The target is a bacterial ABM domain-containing protein.

Target sequence: MILRGTTADFRGVELAFFRLKNDVSEAQLLAFSERVDNMFLANQEGLLARFLLRGNAGHYADVTFATTQTRAEEICQLWLSHVAAKAYLTLLDECSVDMSFWTRIG

Starting antibody Fv, numbered sequentially along each chain: VH: QVQLVQSGAEVKKPGSSVKVSCKASGYTFIHHIISWVRQAPGQGLEWIGGINMDSGETNYNAKFQGRVTITVDKSTTTAYMELSSLRSEDTAVYFCARASLIPAGYIIPVWGQGTTVTVSS VL: DIQMTQSPSSLSASVGDRVTITCKASQSVGLLLAWYQQKPGKAPKFLIYAADILASGVPDRFSGSGSGTDFTLTISSLQPEDFATYFCQQYYSYPWTFGQGTKLEIK

The predicted pose of the binder on its target:
């Protein structure tokens, strides 16, 4: 990903680790993620960058950079209010989700 | 894949304490919250409190504040719930459950098998 | 504390029936509502979260709906394994609270 605008000034991060439900493909994840970006996250003030990552053994990470940790938390709370963002959640194995929020110190 | 295994049944007298353990397995290095929920015979479910397994930070239902202590042993990935000054109405099955943070908030997808605590004179 | 009230308290139905269970919150919980299935002597099984998102492995005959204070769990075509007690739970604010349960029995 290209860093844009004020991305270098981020003070908050959301890290979300997960696996997909059975019979959900990476192609489906990418398509739903693109809708989340275009229909929901593009309009969120204070969201500076987002990366969707592939790990080993069917693991994924969704990483967001925000102006503050509090702003990352607020954006996360708005997630259910949007049909595209809610649809993305249906792809995830909820037993595997590990989400956390961080403040930059360096 | 994540499993929660609880300690065995307990029979206690009024005024005593009970300590129930909850060992998480099938889990690697991702931190989580262990919550405790109880169910009296023929009754519904009641949330007691929880602990962040990484930080040790606790949150308690005010109903149990002062009688409950939830602790963690990170080296064994085990949470403990101790309930003191037991009364007959504390007779229940005590469940631990893994609370996971998702955009929808904290959900409880994984539950232990339950530990029966009987308080009788 | 947010009180959760389920209706009905018990329900008799036949295999193949459509059943509906309701849950009412004493104040708005937004979409932060979960449903559980519990069989005797077992821990609750996670069915639905965010009012309408099915947990992994839950058959699509289960569905949820609602927001705010009024929520519904629907089983579109009842199967023998669905006879259980069902609980709603709000996770909007601490303390998390559960409905009193709805016992679904075979007719």
């Amino acid at each position: 990903m290209i860093l844009r605008g004020t991305t270098a000034d981020f003070r908050g991060v959301e890290l979300a680790f997960f696996r997909l439900k059975n019979d959900v493909s990476e192609a489906q994840l990418l398509a739903f993620s693109e809708r989340v970006d275009n229909m929901f996250l593009a309009n969120q003030e204070g969201l500076l960058a987002r990366f969707l990552l592939r790990g080993n053994a069917g693991h994924y990470a969704d990483v967001t950079f925000a102006t503050t940790q509090t702003r990352a938390e607020e954006i996360c709370q708005l997630w259910l209010s949007h049909v595209a963002a809610k649809a993305y959640l249906t792809l995830l194995d909820e037993c595997s989700v590990d989400m956390s929020f961080w403040t930059r110190i360096g | 894949q994540v499993q929660l295994v609880q300690s065995g049944a307990e029979v206690k007298k009024p005024g005593s304490s009970v300590k129930v353990s909850c060992k998480a397995s099938g889990y690697t290095f991702i931190h989580h919250i262990i919550s405790w929920v109880r169910q009296a015979p023929g009754q519904g479910l009641e949330w007691i409190g929880g602990i962040n397994m990484d930080s040790g930070e606790t949150n308690y239902n005010a109903k149990f504040q002062g009688r409950v202590t939830i602790t963690v042993d990170k080296s064994t990935t085990t949470a403990y719930m101790e309930l003191s000054s037991l009364r007959s109405e504390d007779t229940a099955v005590y469940f631990c459950a893994r609370a996971s943070l998702i955009p929808a908030g904290y959900i409880i997808p994984v539950w232990g098998q339950g530990t029966t605590v009987t308080v009788s004179s | 504390d947010i009180q959760m009230t389920q209706s009905p308290s018990s329900l008799s139905a036949s295999v193949g029936d459509r059943v509906t269970i309701t849950c009412k919150a004493s104040q708005s919980v937004g979409l932060l509502l979960a449903w559980y299935q519990q069989k005797p002597g077992k821990a609750p099984k996670f069915l639905i979260y965010a009012a309408d998102i099915l947990a992994s492995g839950v058959p699509d005959r289960f569905s949820g709906s609602g927001s705010g204070t009024d929520f519904t769990l629907t089983i579109s075509s009842l199967q023998p394994e669905d006879f259980a007690t069902y609980f709603c739970q709000q996770y909007y604010s601490y303390p998390w609270t559960f409905g009193q349960g709805t016992k679904l029995e075979i007719k």

All structures and outcomes here are computed predictions, with no measurements behind them.

## Step 1: H:Ala104

H:alanine 104 to leucine is predicted to be unfavorable for binding (H: and L: mark the binder's heavy and light chains; target residues have no prefix). Leucine rests on Leu80 just as alanine does, but L:Ala50 loses its backbone hydrogen bond to Lys86. The extra bulk may shift the neighboring light chain.

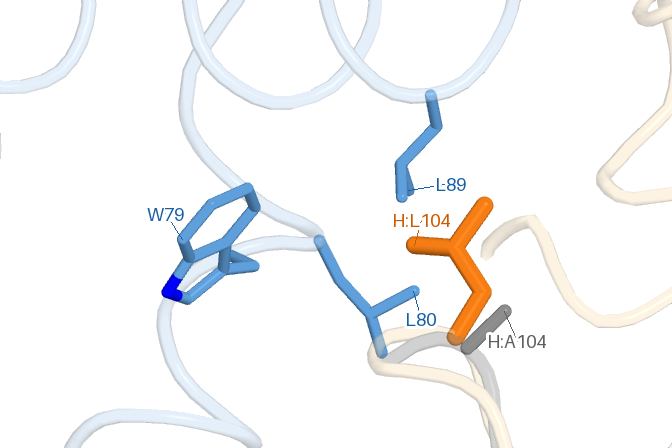
H:alanine 104 to leucine near Trp79, Leu80 and Leu89, with the old side chain gray, the new one orange and target residues blue. The close-ups each come from a single predicted structure, whose polar contacts are dashed; the text follows the consensus of the predictions, so the two can differ.

## Step 2: L:Ile53

With L:isoleucine 53 to glutamine, predicted affinity drops sharply. Isoleucine lies against Lys86 and Thr90 on a target helix, while the polar glutamine only grazes them. The L:Ala50 bond to Lys86 disappears too.

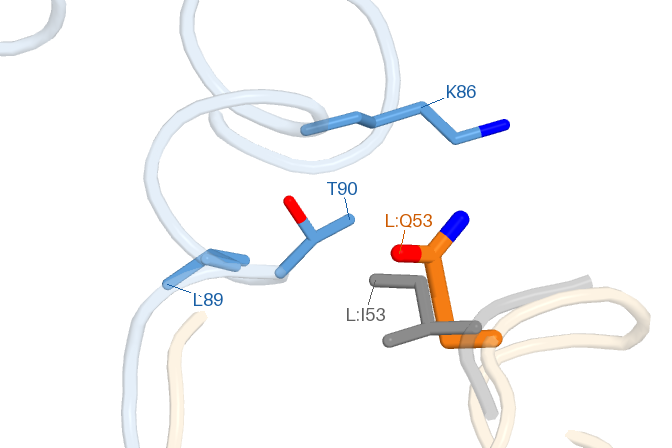
L:isoleucine 53 to glutamine, beside Lys86, Leu89 and Thr90.

## Step 3: H:Ile30 and L:Ser56

H:isoleucine 30 to threonine plus L:serine 56 to leucine appears detrimental to modelled binding. Either residue at H:30 hardly reaches Asp98. L:Leu56 adds packing against Asp93 but cannot make serine's side-chain hydrogen bonds to Asp93 and Glu94. That is the likelier cost, though this step cannot separate the edits.

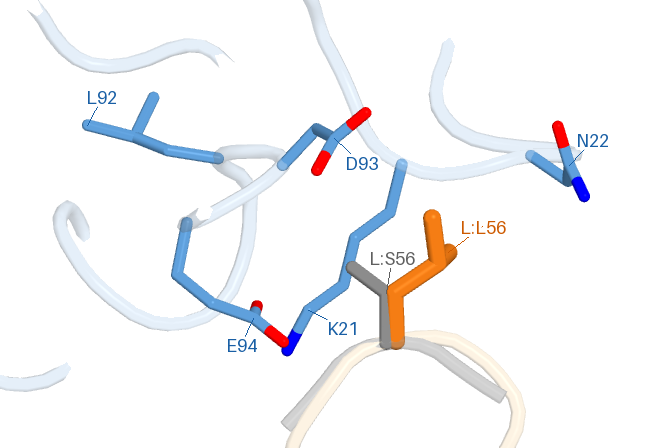
L:serine 56 to leucine, near Lys21, Asp93 and Glu94.

## Step 4: L:Ala55

With L:alanine 55 to tyrosine in place, the binder is predicted to fall far short of the parent, the best design so far. Alanine only brushes Lys21 and Glu94. Tyrosine presses on Glu94 and Cys95, and L:Tyr49 gains a hydrogen bond to Glu94.

However, L:Phe46 comes off Glu94, L:Ile53 comes off Thr90, and L:Ala50 loses its bond to Lys86. The ring seems to make room at its neighbors' expense.

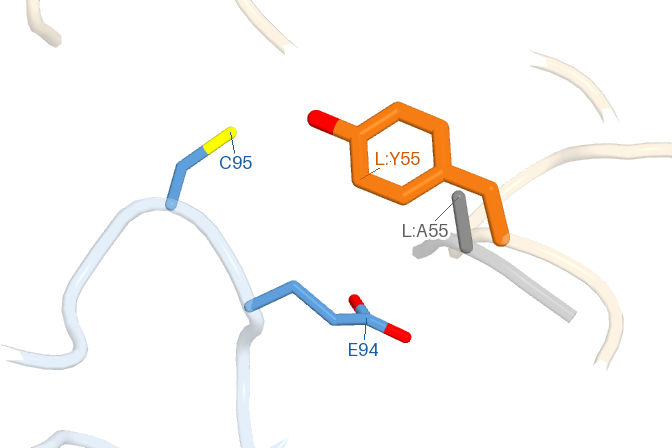
L:alanine 55 to tyrosine, with Glu94 and Cys95.

## Step 5: H:Ile102

The computed effect of H:isoleucine 102 to methionine is favorable for binding, and this variant becomes the parent. Both side chains sit against Val97 from CDR-H3, and H:His31 now also contacts Asp98. Unbranched, flexible methionine may settle more easily, but the contacts alone do not show why it helps.

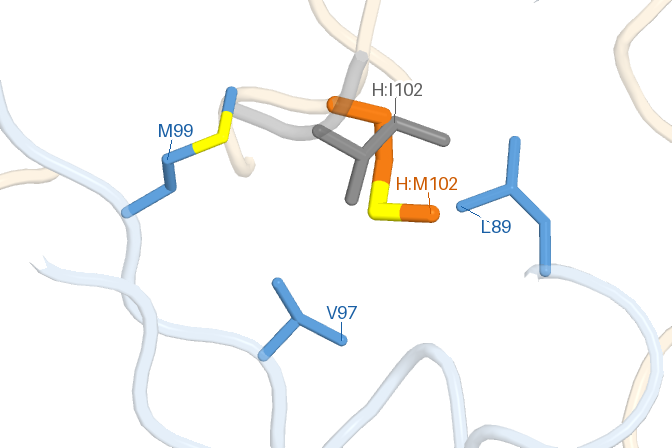
H:isoleucine 102 to methionine, among Leu89, Val97 and Met99.

## Step 6: L:Ile53

After L:isoleucine 53 to glutamate, affinity is expected to decrease steeply. Packing against Lys86, Leu89 and Thr90 is lost, along with the L:Ala50 bond to Lys86, although H:His31 picks up Trp102. Glutamate forms no salt bridge with the nearby lysine. Taken with glutamine, this suggests the helix needs a hydrophobic partner here.

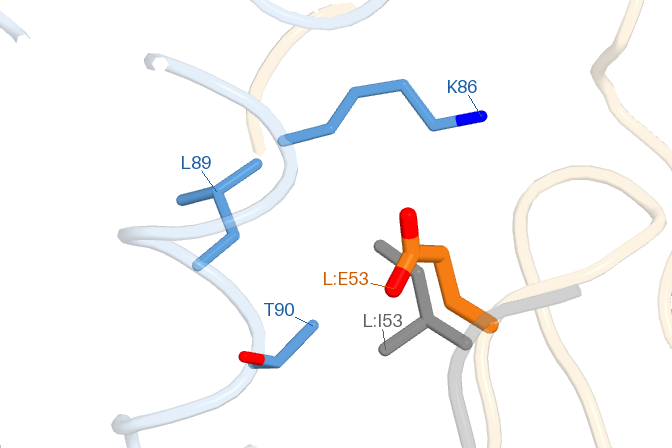
L:isoleucine 53 to glutamate, beside Lys86, Leu89 and Thr90.

## Step 7: L:Ser56

L:serine 56 to aspartate looks detrimental to predicted binding. Contact with Lys21 and the backbone bond to Glu94 survive, but both side-chain hydrogen bonds go. A carboxylate cannot replace the hydroxyl as a donor, and its charge probably repels the adjacent Asp93.

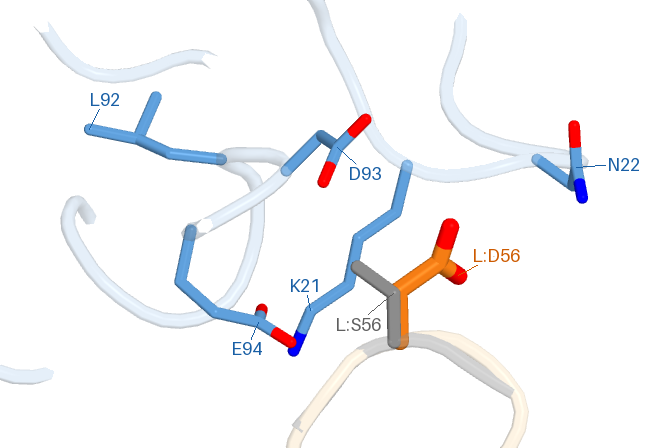
L:serine 56 to aspartate, near Lys21, Asp93 and Glu94.

## Step 8: H:Ala104 and L:Leu31

Carrying H:alanine 104 to glycine and L:leucine 31 to glutamate, the binder is predicted to outbind the parent, so both edits are kept. Each gives up packing on Leu80, and glycine only skims that residue and Cys76. In exchange, L:Glu31 in CDR-L1 forms a salt bridge with Lys86. The charge pair is a plausible source of the gain, but neither edit is tested alone.

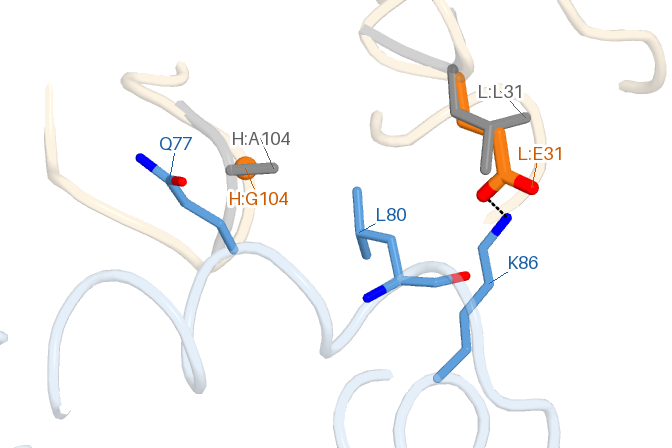
H:alanine 104 to glycine and L:leucine 31 to glutamate, with Gln77, Leu80 and Lys86.

## Step 9: H:Pro103

H:proline 103 to glutamate comes out as unfavorable for computed binding. Glutamate touches the same Cys76, Trp79, Leu89 and Met99 as proline. It also brings a charge into this hydrophobic patch, close to the negative Glu14, so desolvation and repulsion may both count against it.

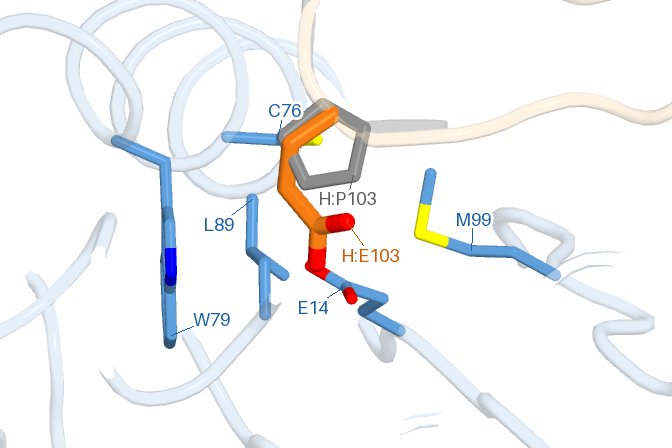
H:proline 103 to glutamate, among Glu14, Cys76, Trp79, Leu89 and Met99.

## Step 10: L:Gly30

With L:glycine 30 to aspartate, affinity is expected to stay put. Neither residue makes lasting contact with the target. The neighboring L:Glu31 gains packing against Leu80 without evident benefit, and the parent is unchanged.

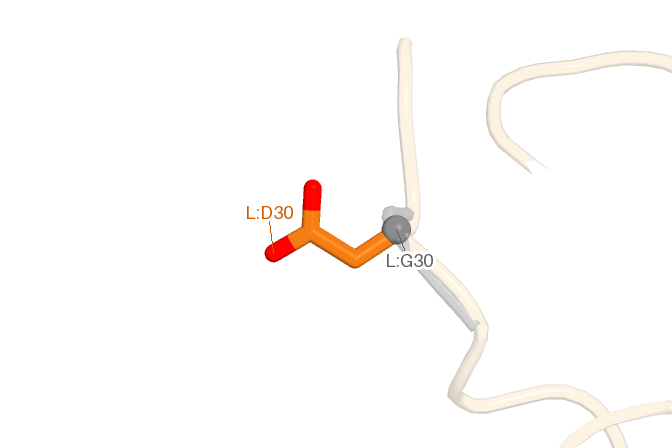
L:glycine 30 to aspartate, with no target residue close enough to draw.

## Step 11: H:Ser100

H:serine 100 to proline appears inconsequential for modelled binding and is not kept. Serine scarcely reaches Val97, and proline makes only glancing contact with Val97 and Glu94. In CDR-H1, H:Phe29 gains contact with Phe17 and H:His31 a backbone hydrogen bond to Asp98, with no net advantage.

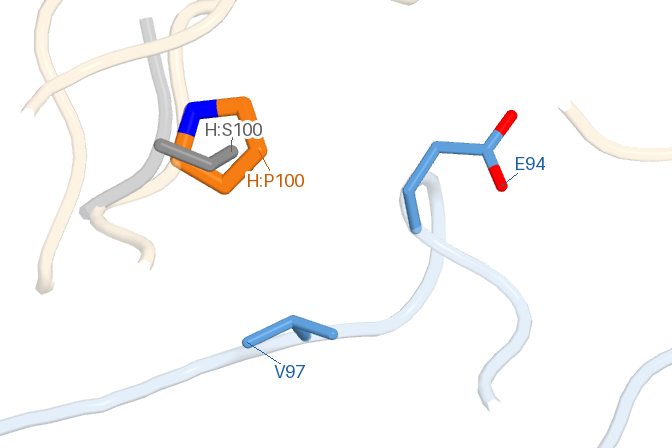
H:serine 100 to proline, next to Glu94 and Val97.

## Step 12: H:Ile30

With H:isoleucine 30 to threonine alone, the binder is predicted to roughly match the parent, which stays. The faint touch on Asp98 fades, and H:His31 stops packing there too. Although the parent has changed since step 3, this points to L:Leu56 as the liability in that pair.

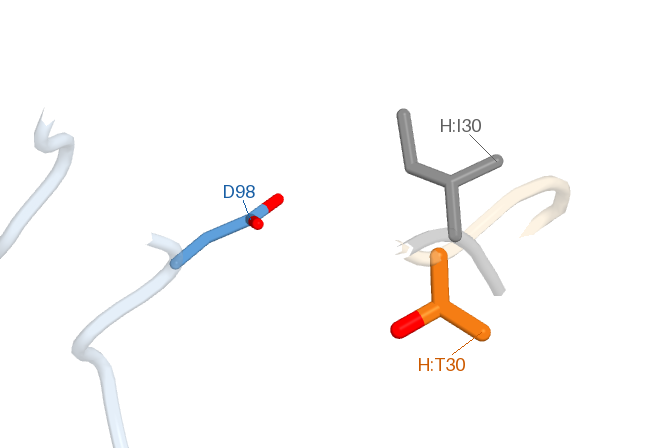
H:isoleucine 30 to threonine, near Asp98.

## Step 13: H:Ser100

H:serine 100 to valine has a favorable predicted effect on binding and is carried forward. Valine packs against Val97, which serine and proline only graze, so this hydrophobic contact may be the difference.

CDR-H1 also adjusts. H:Ile30 now lies against Phe17 and Trp102, while H:His31 trades its side-chain hydrogen bond to Asp98 for a backbone one and stops packing on Asp98 and the target's Ser100.

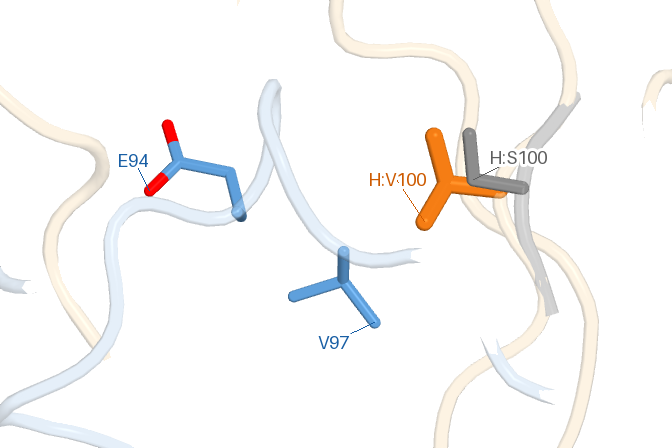
H:serine 100 to valine, next to Glu94 and Val97.

## Step 14: L:Ala55

Following L:alanine 55 to aspartate, predicted affinity decreases. A small, lightly contacting side chain becomes a negative charge beside Asp93 and Glu94. Glu94 loses both its packing with L:Phe46 and its hydrogen bond from the L:Ser56 side chain. Like tyrosine, aspartate seems to disturb an arrangement that alanine leaves intact.

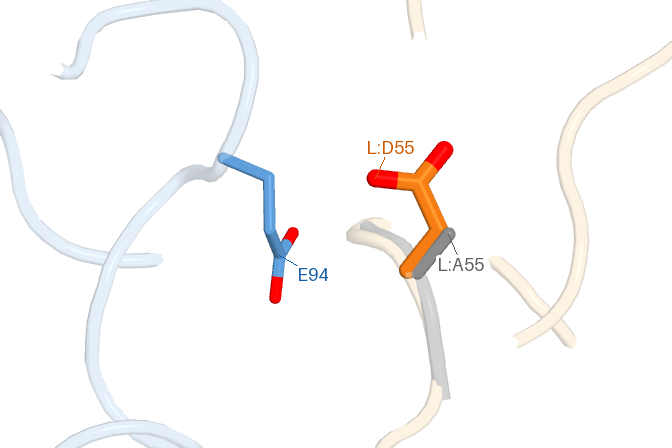
L:alanine 55 to aspartate, beside Glu94.

## Step 15: H:Pro103

H:proline 103 to isoleucine appears strongly detrimental to computed binding. Isoleucine keeps Cys76, Trp79 and Leu89 and adds Leu80 and Met99, while H:Met102 reaches Glu94. But H:Arg98 loses its hydrogen bond to the Val97 backbone, and H:Pro109 leaves Glu94. Since charged and hydrophobic replacements both fare worse, proline's ring probably matters for the shape of CDR-H3.

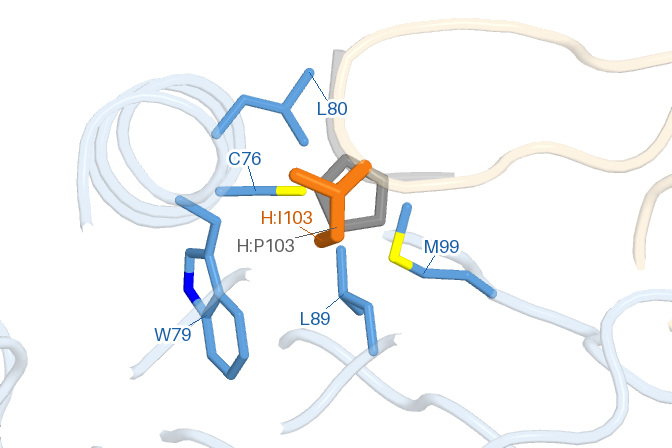
H:proline 103 to isoleucine, among Cys76, Trp79, Leu80, Leu89 and Met99.

## Step 16: H:Val110 and L:Ser56

With H:valine 110 to tryptophan and L:serine 56 to histidine, predicted binding is about level with the parent, and neither edit is kept. Tryptophan rests on Cys95 as valine does. Histidine loses the side-chain bond to Glu94, but still hydrogen bonds to Asp93, packs against it and adds a bond to the Asn22 backbone. Both edits may be tolerated, or their effects may cancel.

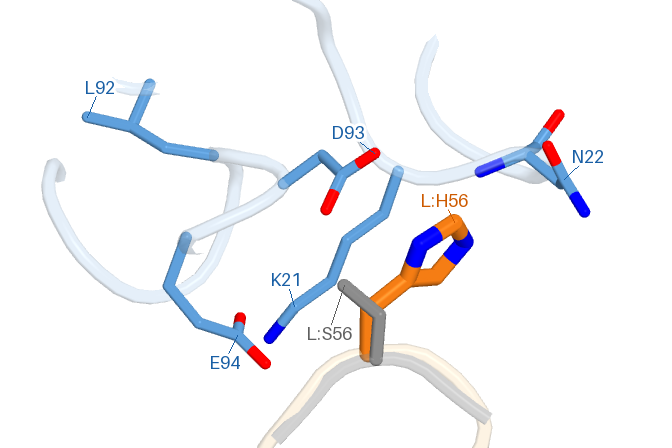
L:serine 56 to histidine, near Lys21, Asn22, Asp93 and Glu94.

## The resulting design

The top-ranked variant is that of step 13, which is predicted to bind far better than the start and has a confidently modelled interface. It differs from the start at H:Val100, H:Met102, H:Gly104 and L:Glu31.

Final sequence: VH: QVQLVQSGAEVKKPGSSVKVSCKASGYTFIHHIISWVRQAPGQGLEWIGGINMDSGETNYNAKFQGRVTITVDKSTTTAYMELSSLRSEDTAVYFCARAVLMPGGYIIPVWGQGTTVTVSS VL: DIQMTQSPSSLSASVGDRVTITCKASQSVGELLAWYQQKPGKAPKFLIYAADILASGVPDRFSGSGSGTDFTLTISSLQPEDFATYFCQQYYSYPWTFGQGTKLEIK

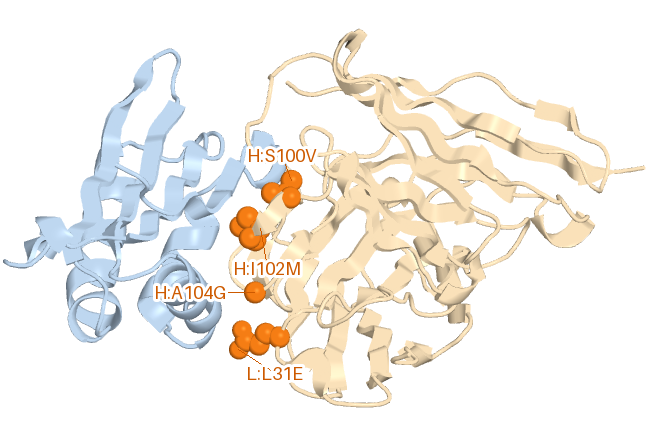
The whole final complex, with the target pale blue, the binder pale orange and side chains that differ from the start as orange spheres.

## What this target wants

In CDR-H3, the predictions favor hydrophobic side chains against Val97, namely H:Val100 and H:Met102, with H:Leu101 on Met99 and H:Arg98 bonding to the backbone of Cys95 and Val97. They prefer proline at H:103, facing Cys76, Trp79 and Leu89, and a small residue at H:104.

On the light chain, they favor L:Ile53 against Lys86, Leu89 and Thr90, with salt bridges to Lys86 from L:Asp52 and L:Glu31, the latter tested only alongside H:Gly104. The acidic Asp93 and Glu94 loop suits a small, neutral residue at L:55 and a hydrogen bond donor at L:56, with L:Phe46 and L:Tyr49 against Glu94.

The predictions argue against polar residues at L:53, acids at L:55, L:56 or H:103, and bulk at L:55 or H:104. Even a side chain that adds contacts can rank much worse when its neighbors lose theirs.